Mutating a minibinder against a Rhizoctonia solani ricin B lectin domain

A tryptophan on a β-strand is the most distinctive residue of this site on the ricin B lectin domain-containing protein from Rhizoctonia solani. The site also takes in several loops and the end of the target chain, and the binder is a helical miniprotein of 92 residues.

Target sequence: MPSSQGRILHSTNIIDISSLLELNMPIIPGKYRIKNAMAWTTFDEATDGTHIIHGWQQTNQPNQHWLVKRVGDAYQLKNLASGLYACVDGAYNSSKLHGSNKPCTWCLMQEPDGSVYITFTGTNFVVDLDMGNVANGTTIHLWEKSGATQQRWYFEQLY

Starting binder: QTTEERHTRTIRAMLLAFLAAAGDEVAGSPDAEILERLEAVAKIPDPREFYELLKENLEELLESAPDLLSDVNRTRAEDMLQDAEEYLEAHQ

Predicted complex (target, then binder):
């Protein structure tokens, strides 16, 4: 098949990148946009004073940007607009995520396909976008881990 | 690994997922060649080169096939284009 538009031909420096893709590495602390693997909407903290964390279409606004901080073998997720931490009130199905002054800790582990389960530390509950729905305002909650695509997230590191 | 390399890995994974989802939508059209070029772009290890070619080919796809892609896949292409533009602006 031709790479005939010229732009790919200029990019002939294709090497074996398996050494660059260490898939068992923990998530490196830093600034991230977090996108649902099914919906591609973002982990978004509402700016209306409720601090509800829900699915929302990608914007270039800091309420969709999260500081991922390592704490022991776990992580905290701090919203760059509010300074609040992603947290839940308890470990049960449909437990809703919200910003909180008191941080929760999360287990983050990248899967071979590049997506990440966000697990409430010490439990089998993961962060889940309700039905993988693309609509703005879709509930993000905990759910028992099932392997469904709406329970996986891409951590897109920002600059 | 650098922050740039990690970010590129994630966007590369998302690009591969997009190509799998969008392939049927453009099959049999001239725009299938754009997706073939994007498959090759996904293998480019250098982040600047990856994002430059990602941007160029996504711009062409969105100009050529805006009605051929589903709303979901058009939005995905637009989001990746924004991601590429953010990188290139930050690394001028």
């Amino acid at each position: 098949m031709p790479s005939s538009q010229g732009r790919i031909l200029h990019s002939t420096n294709i090497i074996d990148i398996s050494s660059l893709l260490e898939l068992n590495m923990p998530i490196i602390p830093g600034k991230y946009r977090i996108k649902n693997a099914m919906a591609w909407t973002t982990f978004d903290e509402a700016t209306d004073g409720t601090h509800i964390i829900h699915g929302w279409q990608q914007t270039n606004q800091p309420n969709q940007h999260w500081l991922v901080k390592r704490v022991g073998d776990a992580y905290q997720l701090k919203n760059l607009a509010s300074g609040l931490y992603a947290c839940v009130d308890g470990a049960y199905n449909s437990s809703k995520l919200h910003g909180s002054n008191k941080p929760c800790t999360w287990c983050l582990m990248q899967e071979p396909d590049g997506s990440v389960y966000i697990t409430f530390t010490g439990t089998n509950f993961v962060v889940d976008l309700d039905m993988g729905n693309v609509a703005n305002g879709t509930t993000i909650h905990l759910w028992e881990k099932s392997g469904a695509t709406q329970q996986r997230w891409y951590f897109e590191q920002l600059y | 690994q650098t922050t740039e390399e990690r970010h590129t890995r994630t966007i590369r994974a998302m690009l591969l997922a997009f190509l799998a989802a969008a392939g049927d939508e453009v099959a049999g059209s001239p725009d299938a060649e754009i997706l073939e070029r994007l498959e090759a772009v996904a293998k480019i290890p250098d982040p600047r080169e990856f994002y430059e070619l990602l941007k160029e080919n996504l711009e062409e796809l969105l100009e050529s096939a805006p009605d051929l892609l589903s709303d979901v896949n058009r939005t995905r292409a637009e989001d990746m284009l924004q991601d590429a533009e953010e990188y290139l602006e930050a690394h001028q």

All structures and binding outcomes here come from computational prediction, and none has been measured.

In the starting model, binder helix 1 runs along target residues Tyr154 to Tyr159, and helices 1 and 4 both touch the tryptophan, Trp40. Helices 2 and 3 meet the target's N-terminal stretch. Each variant is made from the current lead, which is initially this design.

1. Met14Phe with Phe18His makes the modelled interaction far weaker. In the lead, Met14 on helix 1 rests against target Lys35, Trp40 and Tyr154, while Phe18, a turn along, just brushes Trp40. The pair puts a rigid ring in place of a flexible chain and makes its neighbour more polar. The variant cannot be placed reliably on the target, so neither mutation can be singled out.

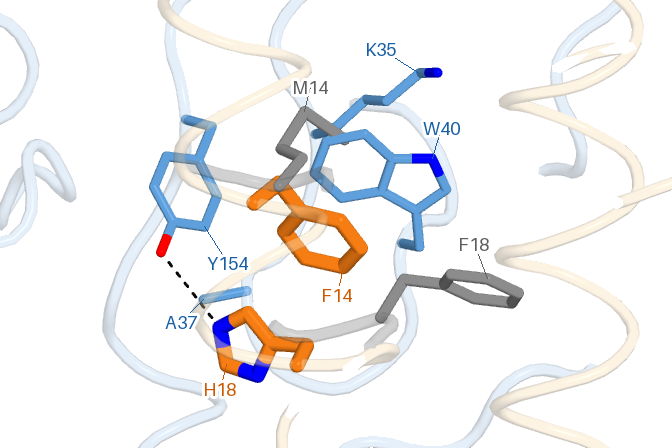
Met14Phe and Phe18His beside target Lys35, Ala37, Trp40 and Tyr154, with old side chains gray, new ones orange and target residues blue. Each close-up shows one of several predicted models, with close polar atoms joined by dashes; the description keeps to bonds found in a majority of the models.

2. Glu49Asp leaves computed binding about where it was. The helix 3 glutamate hydrogen-bonds to target Ser11, whereas aspartate, a methylene shorter, makes no lasting contact. That bond seems dispensable, although a new one between binder Gln82 and target Gln58 could offset its loss.

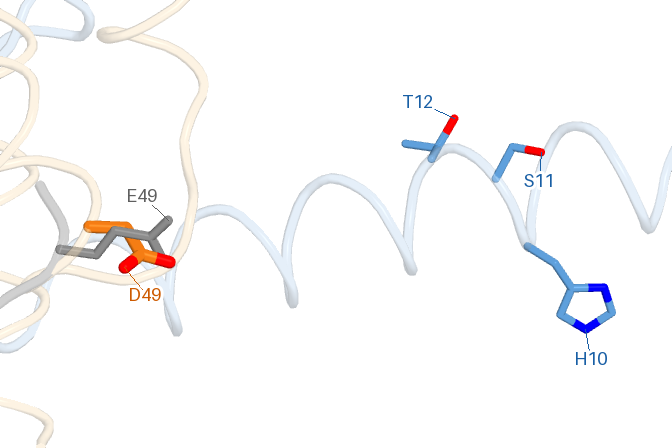
Glu49Asp near target His10, Ser11 and Thr12.

3. With Thr10Gly and Gln82Ala, computed binding drops sharply. Thr10, on helix 1, hydrogen-bonds to the backbone of target Phe155 and lies against that residue and Glu156. Gln82, on helix 4, only skims target Gln58 to Asn60. The variant has no dependable binding geometry. I suspect the glycine, which removes the hydroxyl and tends to loosen a helix, but the two effects are not separated.

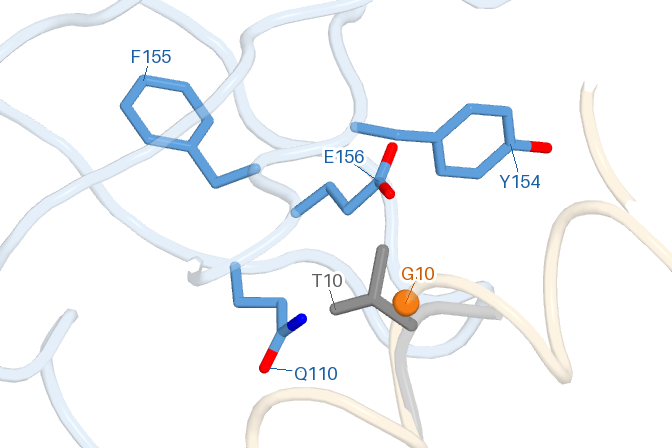
Thr10Gly, with the variant laid onto the lead's pose, among target Gln110, Tyr154, Phe155 and Glu156.

4. Glu56Leu makes no real difference to the modelled interaction. The helix 3 glutamate forms a salt bridge with target Arg7, which the neutral leucine hardly reaches. Binder Gln82 and Glu86 meanwhile gain hydrogen bonds to target Gln58 and Asn60, so the ion pair is probably either of little value or easily replaced.

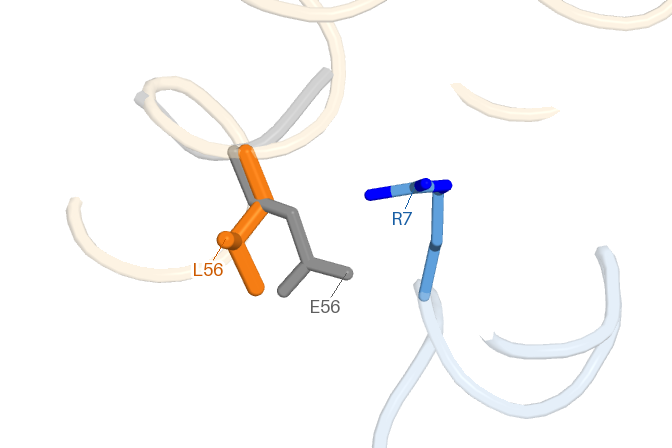
Glu56Leu opposite target Arg7.

5. Met14Glu and Phe18Asn together send computed binding far down, and no trustworthy pose remains. Both put polar groups where the lead offers hydrocarbon to target Trp40, and burying a carboxylate near target Glu156 would probably be costly too. Like variant 1, this one removes Phe18, which may therefore matter more than its light contact suggests.

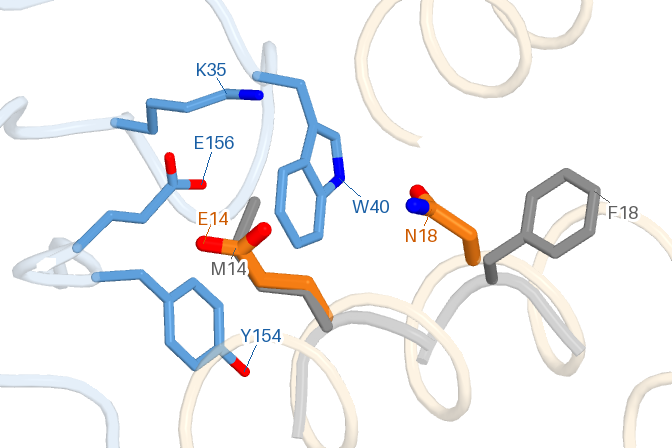
Met14Glu and Phe18Asn with target Lys35, Trp40, Tyr154 and Glu156.

6. After Leu53Tyr, computed binding holds level. The helix 3 leucine leans on target Arg7, while the larger tyrosine only grazes target Ile8. Binder Thr3 and His7 also lose contacts with target Gln157 and Glu156, respectively. Nothing in the contacts explains why these losses cost so little.

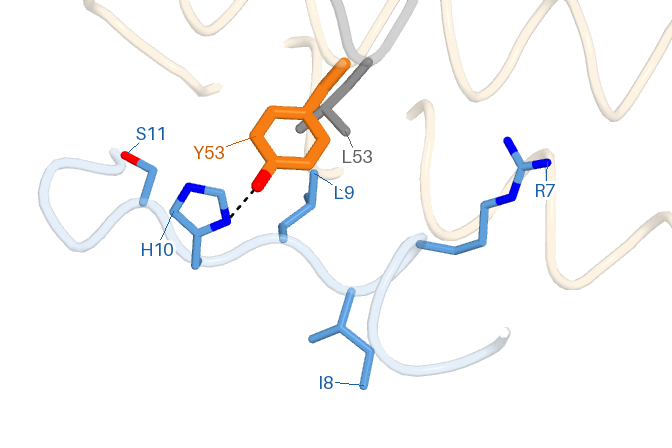
Leu53Tyr alongside target Arg7 through Ser11.

7. Glu49Tyr leaves the modelled interaction essentially unchanged. The hydrogen bond to target Ser11 goes, and the ring finds no stable partner. Arg37 on binder helix 2 also comes away from target Gln5 and Ile8, suggesting that this N-terminal stretch contributes little.

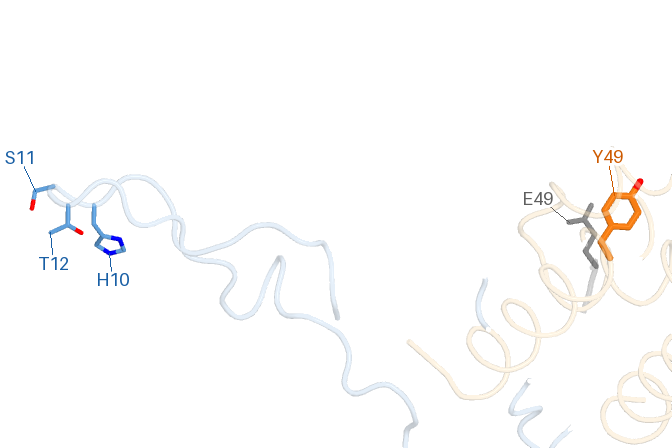
Glu49Tyr beside target His10, Ser11 and Thr12.

8. Arg9Lys neither raises nor lowers computed binding appreciably. The helix 1 arginine hydrogen-bonds to the backbone of target Leu20. Lysine instead lies against target Leu21 and Glu22, bonding to their backbone and to Gln110. Both side chains are long, cationic donors, so this looks like an exchange of roughly equivalent arrangements.

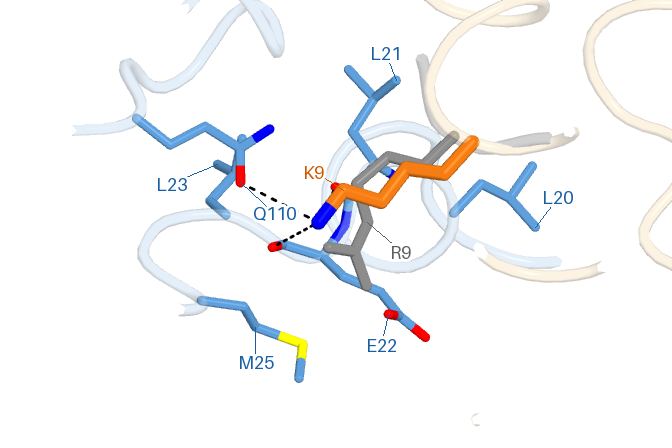
Arg9Lys among target Leu20 to Leu23, Met25 and Gln110.

9. Pairing Met14Phe with Glu86Ser keeps the modelled interaction about as strong as before. Phe14 retains target Trp40 and Tyr154 and trades Lys35 for Glu156. On helix 4, Ser86 replaces a salt bridge to target Arg33 with a hydrogen bond to Asn60, and removes a negative charge near target Glu156. The binder shifts, its Asp79 pairing with target Lys35 while its Thr10 loses the bond to the target backbone. Phenylalanine can evidently fit at position 14, which points toward Phe18His as the trouble in variant 1, unless Ser86 compensates here.

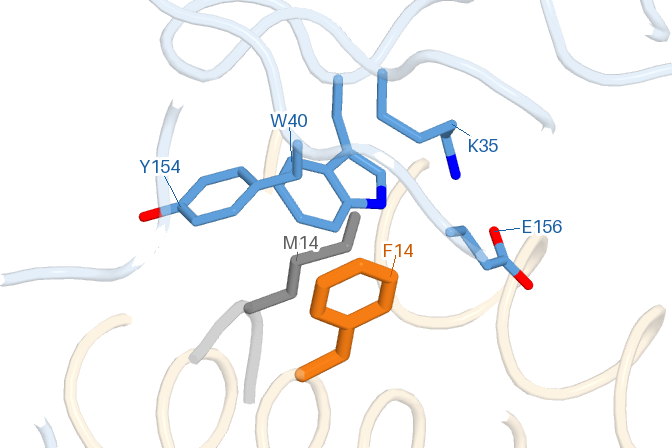
Met14Phe with target Lys35, Trp40, Tyr154 and Glu156.

10. Thr10Ile weakens the modelled interaction. Isoleucine is β-branched like threonine but has no hydroxyl to offer the backbone of target Phe155, and it settles against target Gly114 and Tyr154 instead. Neighbouring binder residues His7 and Arg9 lose contacts as well. Since variant 9 loses the same backbone bond without a net penalty, the extra bulk probably matters along with the missing hydroxyl.

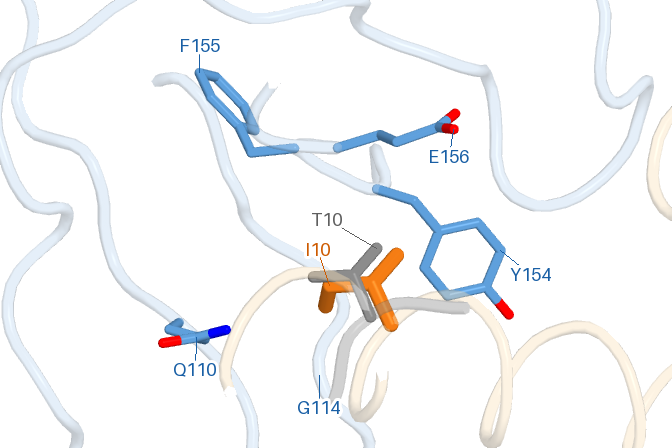
Thr10Ile amid target Gln110, Gly114, Tyr154, Phe155 and Glu156.

11. Glu36Gln plus Glu49Gln has little effect on computed binding. Position 36, on helix 2, has no persistent target partner before or after, and Gln49 lets go of target Ser11. Binder Gln82 and Glu86 again pick up hydrogen bonds to target Gln58 and Asn60. Neither of the removed charges appears necessary.

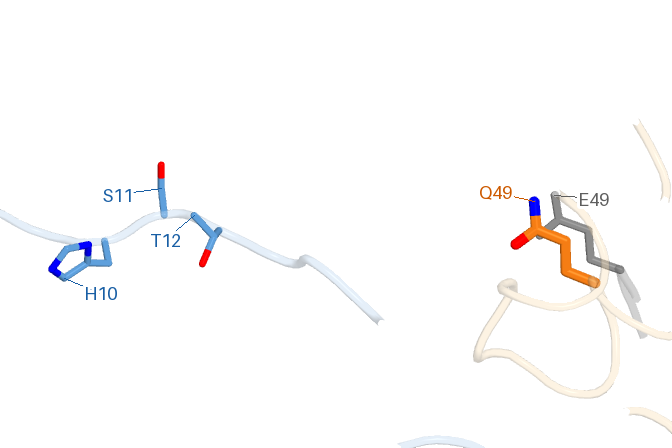
Glu49Gln next to target His10, Ser11 and Thr12.

12. With Gln1Tyr and Arg76Val, computed binding goes down. The binder's first residue merely moves from a glancing contact with target Glu22 to one with Ser19. Arg76, on helix 4, lies against target Trp40 and hydrogen-bonds to the backbone of Met38. Valine still touches the indole but has no side-chain donor, which seems the likelier cause, though it is not isolated.

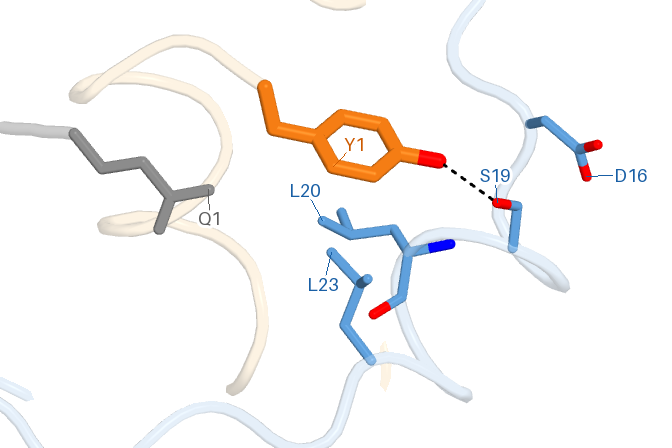
Gln1Tyr, with the old binder laid onto the new pose, near target Asp16, Ser19, Leu20 and Leu23.

13. Glu36Gly leaves the modelled interaction much the same. Neither residue engages the target consistently, and the only contact lost is the packing of binder His7 against target Gln157. Even a poor helix former seems tolerated at this point in helix 2.

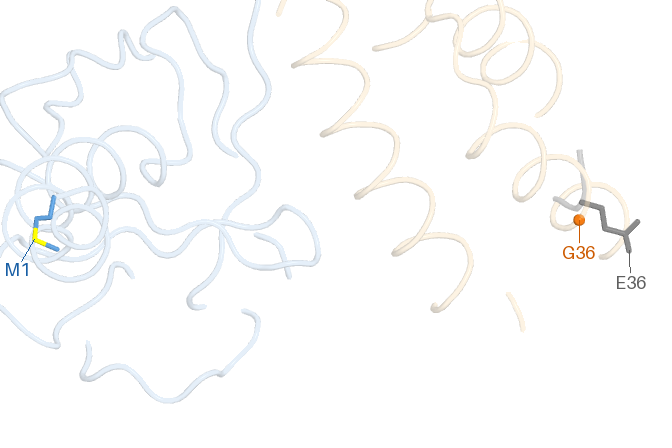
Glu36Gly shown with target Met1.

14. Glu49Lys reverses a charge, and computed binding stays flat. Lysine loses the contact with target Ser11, just as aspartate, tyrosine and glutamine do. With such different side chains giving the same result, position 49 is unlikely to bear much of the interface.

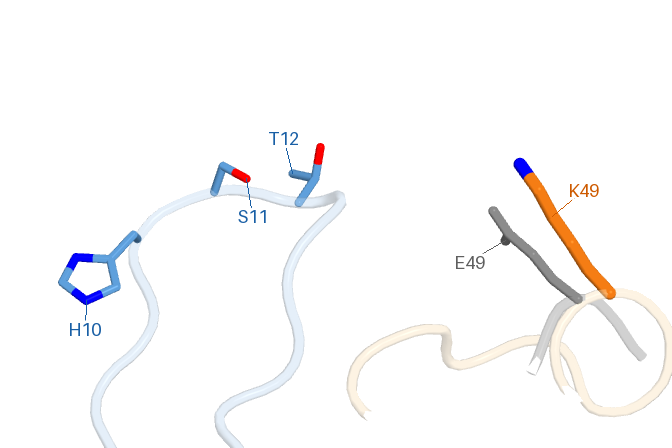
Glu49Lys by target His10, Ser11 and Thr12.

15. Arg6Lys with Met14Ala produces no clear change in computed binding. Arg6, on helix 1, rests on target Ile28, whereas lysine only brushes target Gln157. Alanine is too short to keep methionine's contacts with target Lys35, Trp40 and Tyr154, and scarcely reaches Glu156. The binder adopts a different pose, however, so I would not conclude that Met14 is idle in the original one.

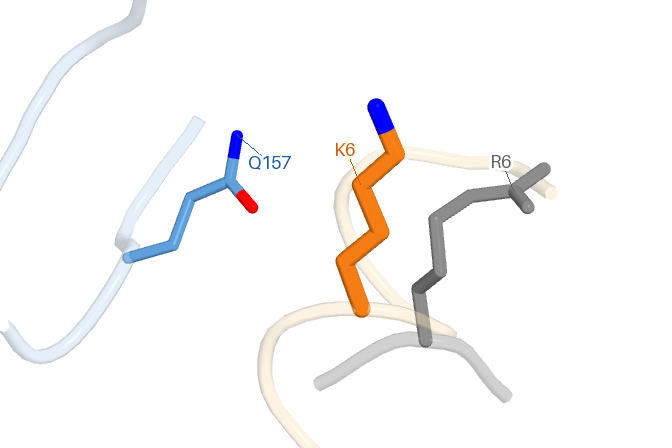
Arg6Lys near target Gln157, with the old binder laid onto the new pose.

16. Thr3Val with Arg12Lys makes the modelled interaction far stronger. Near the start of helix 1, valine replaces threonine's hydroxyl with a methyl, keeps target Gln157 and adds Tyr159. Arg12 just grazes target Ile17 and Leu21, and lysine has no stable contact. The pose shifts, bringing binder Phe18 properly onto target Trp40, while binder His7 and Arg9 give up hydrogen bonds to target Glu156 and Leu20. Better nonpolar packing against both aromatic rings is a plausible explanation, but the credit belongs to the pair. This variant becomes the current lead, and both mutations carry forward.

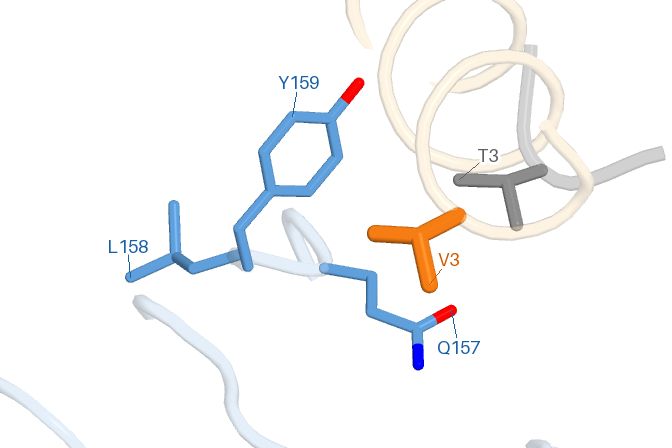
Thr3Val beside target Gln157, Leu158 and Tyr159.

17. Adding Arg76Val and Met80Ser to that lead lowers computed binding steeply. Valine again keeps target Trp40 but forfeits the bond to the Met38 backbone. Met80, a turn along helix 4, also covers Trp40, and the small, polar serine loses that contact. New contacts from binder Arg6 to target Met25 and Pro26, and from binder Val72 to target Val134, do not make up the difference. The combined losses around the indole probably explain the fall, and the lead is retained.

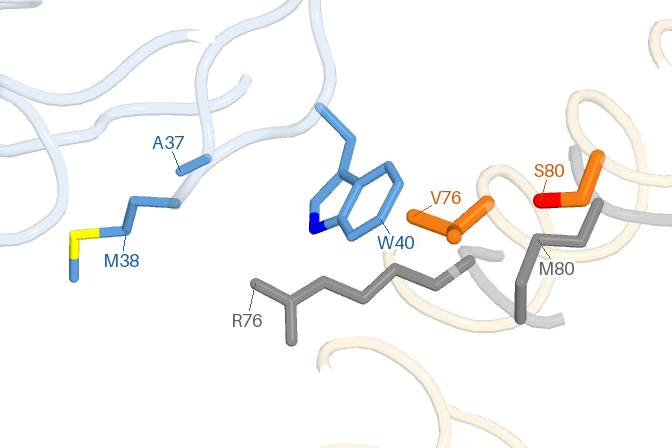
Arg76Val and Met80Ser with target Ala37, Met38 and Trp40.

18. With Arg76Lys, computed binding goes up. Like arginine, lysine has an aliphatic stem to lay against target Trp40 and a charged tip to donate to the Met38 backbone, and both contacts persist. The contacts therefore do not explain the gain, though the slimmer tip may fit more easily. The mutation is kept, making this the current lead.

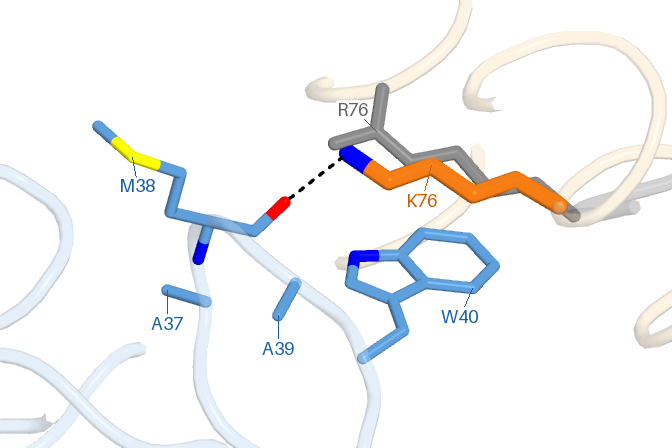
Arg76Lys beside target Ala37, Met38, Ala39 and Trp40.

The best design overall is variant 18, carrying Thr3Val, Arg12Lys and Arg76Lys. Its interface is confidently modelled, and its predicted binding is far stronger than that of the starting design.

Final binder: QTVEERHTRTIKAMLLAFLAAAGDEVAGSPDAEILERLEAVAKIPDPREFYELLKENLEELLESAPDLLSDVNRTKAEDMLQDAEEYLEAHQ

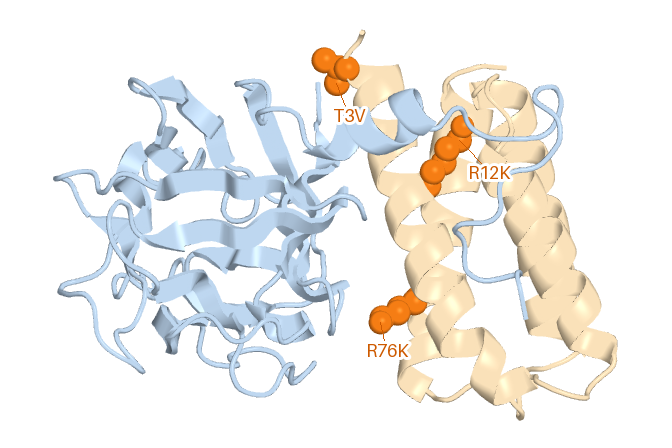
The final complex, with the target pale blue, the binder pale orange and side chains that differ from the start as orange spheres.

The predictions favor a binder that surrounds target Trp40 with nonpolar surface from helices 1 and 4, here supplied by Met14, Phe18, Met80 and the stem of Lys76. Position 14 can accept phenylalanine in at least one setting. Position 76 does best with a long donor that also reaches the target's Met38 backbone, and lysine is preferred to arginine.

Along the target's C-terminal end, they favor a compact threonine at binder position 10, bonded to the backbone of target Phe155. Valine at position 3, tested only together with Lys12, sits against target Gln157, Leu158 and Tyr159. Binder Arg6 and His7 add hydrogen bonds to target Gln157, while binder Gln1 and Arg9 engage target Glu22.

Mutations at binder positions 36, 49, 53 and 56 bring no predicted gain, and helices 2 and 3 are absent from the final interface. The changes to avoid are isoleucine at position 10 and, on the evidence of paired mutations, glycine at 10, glutamate at 14, valine at 76 and polar side chains at 18 or 80.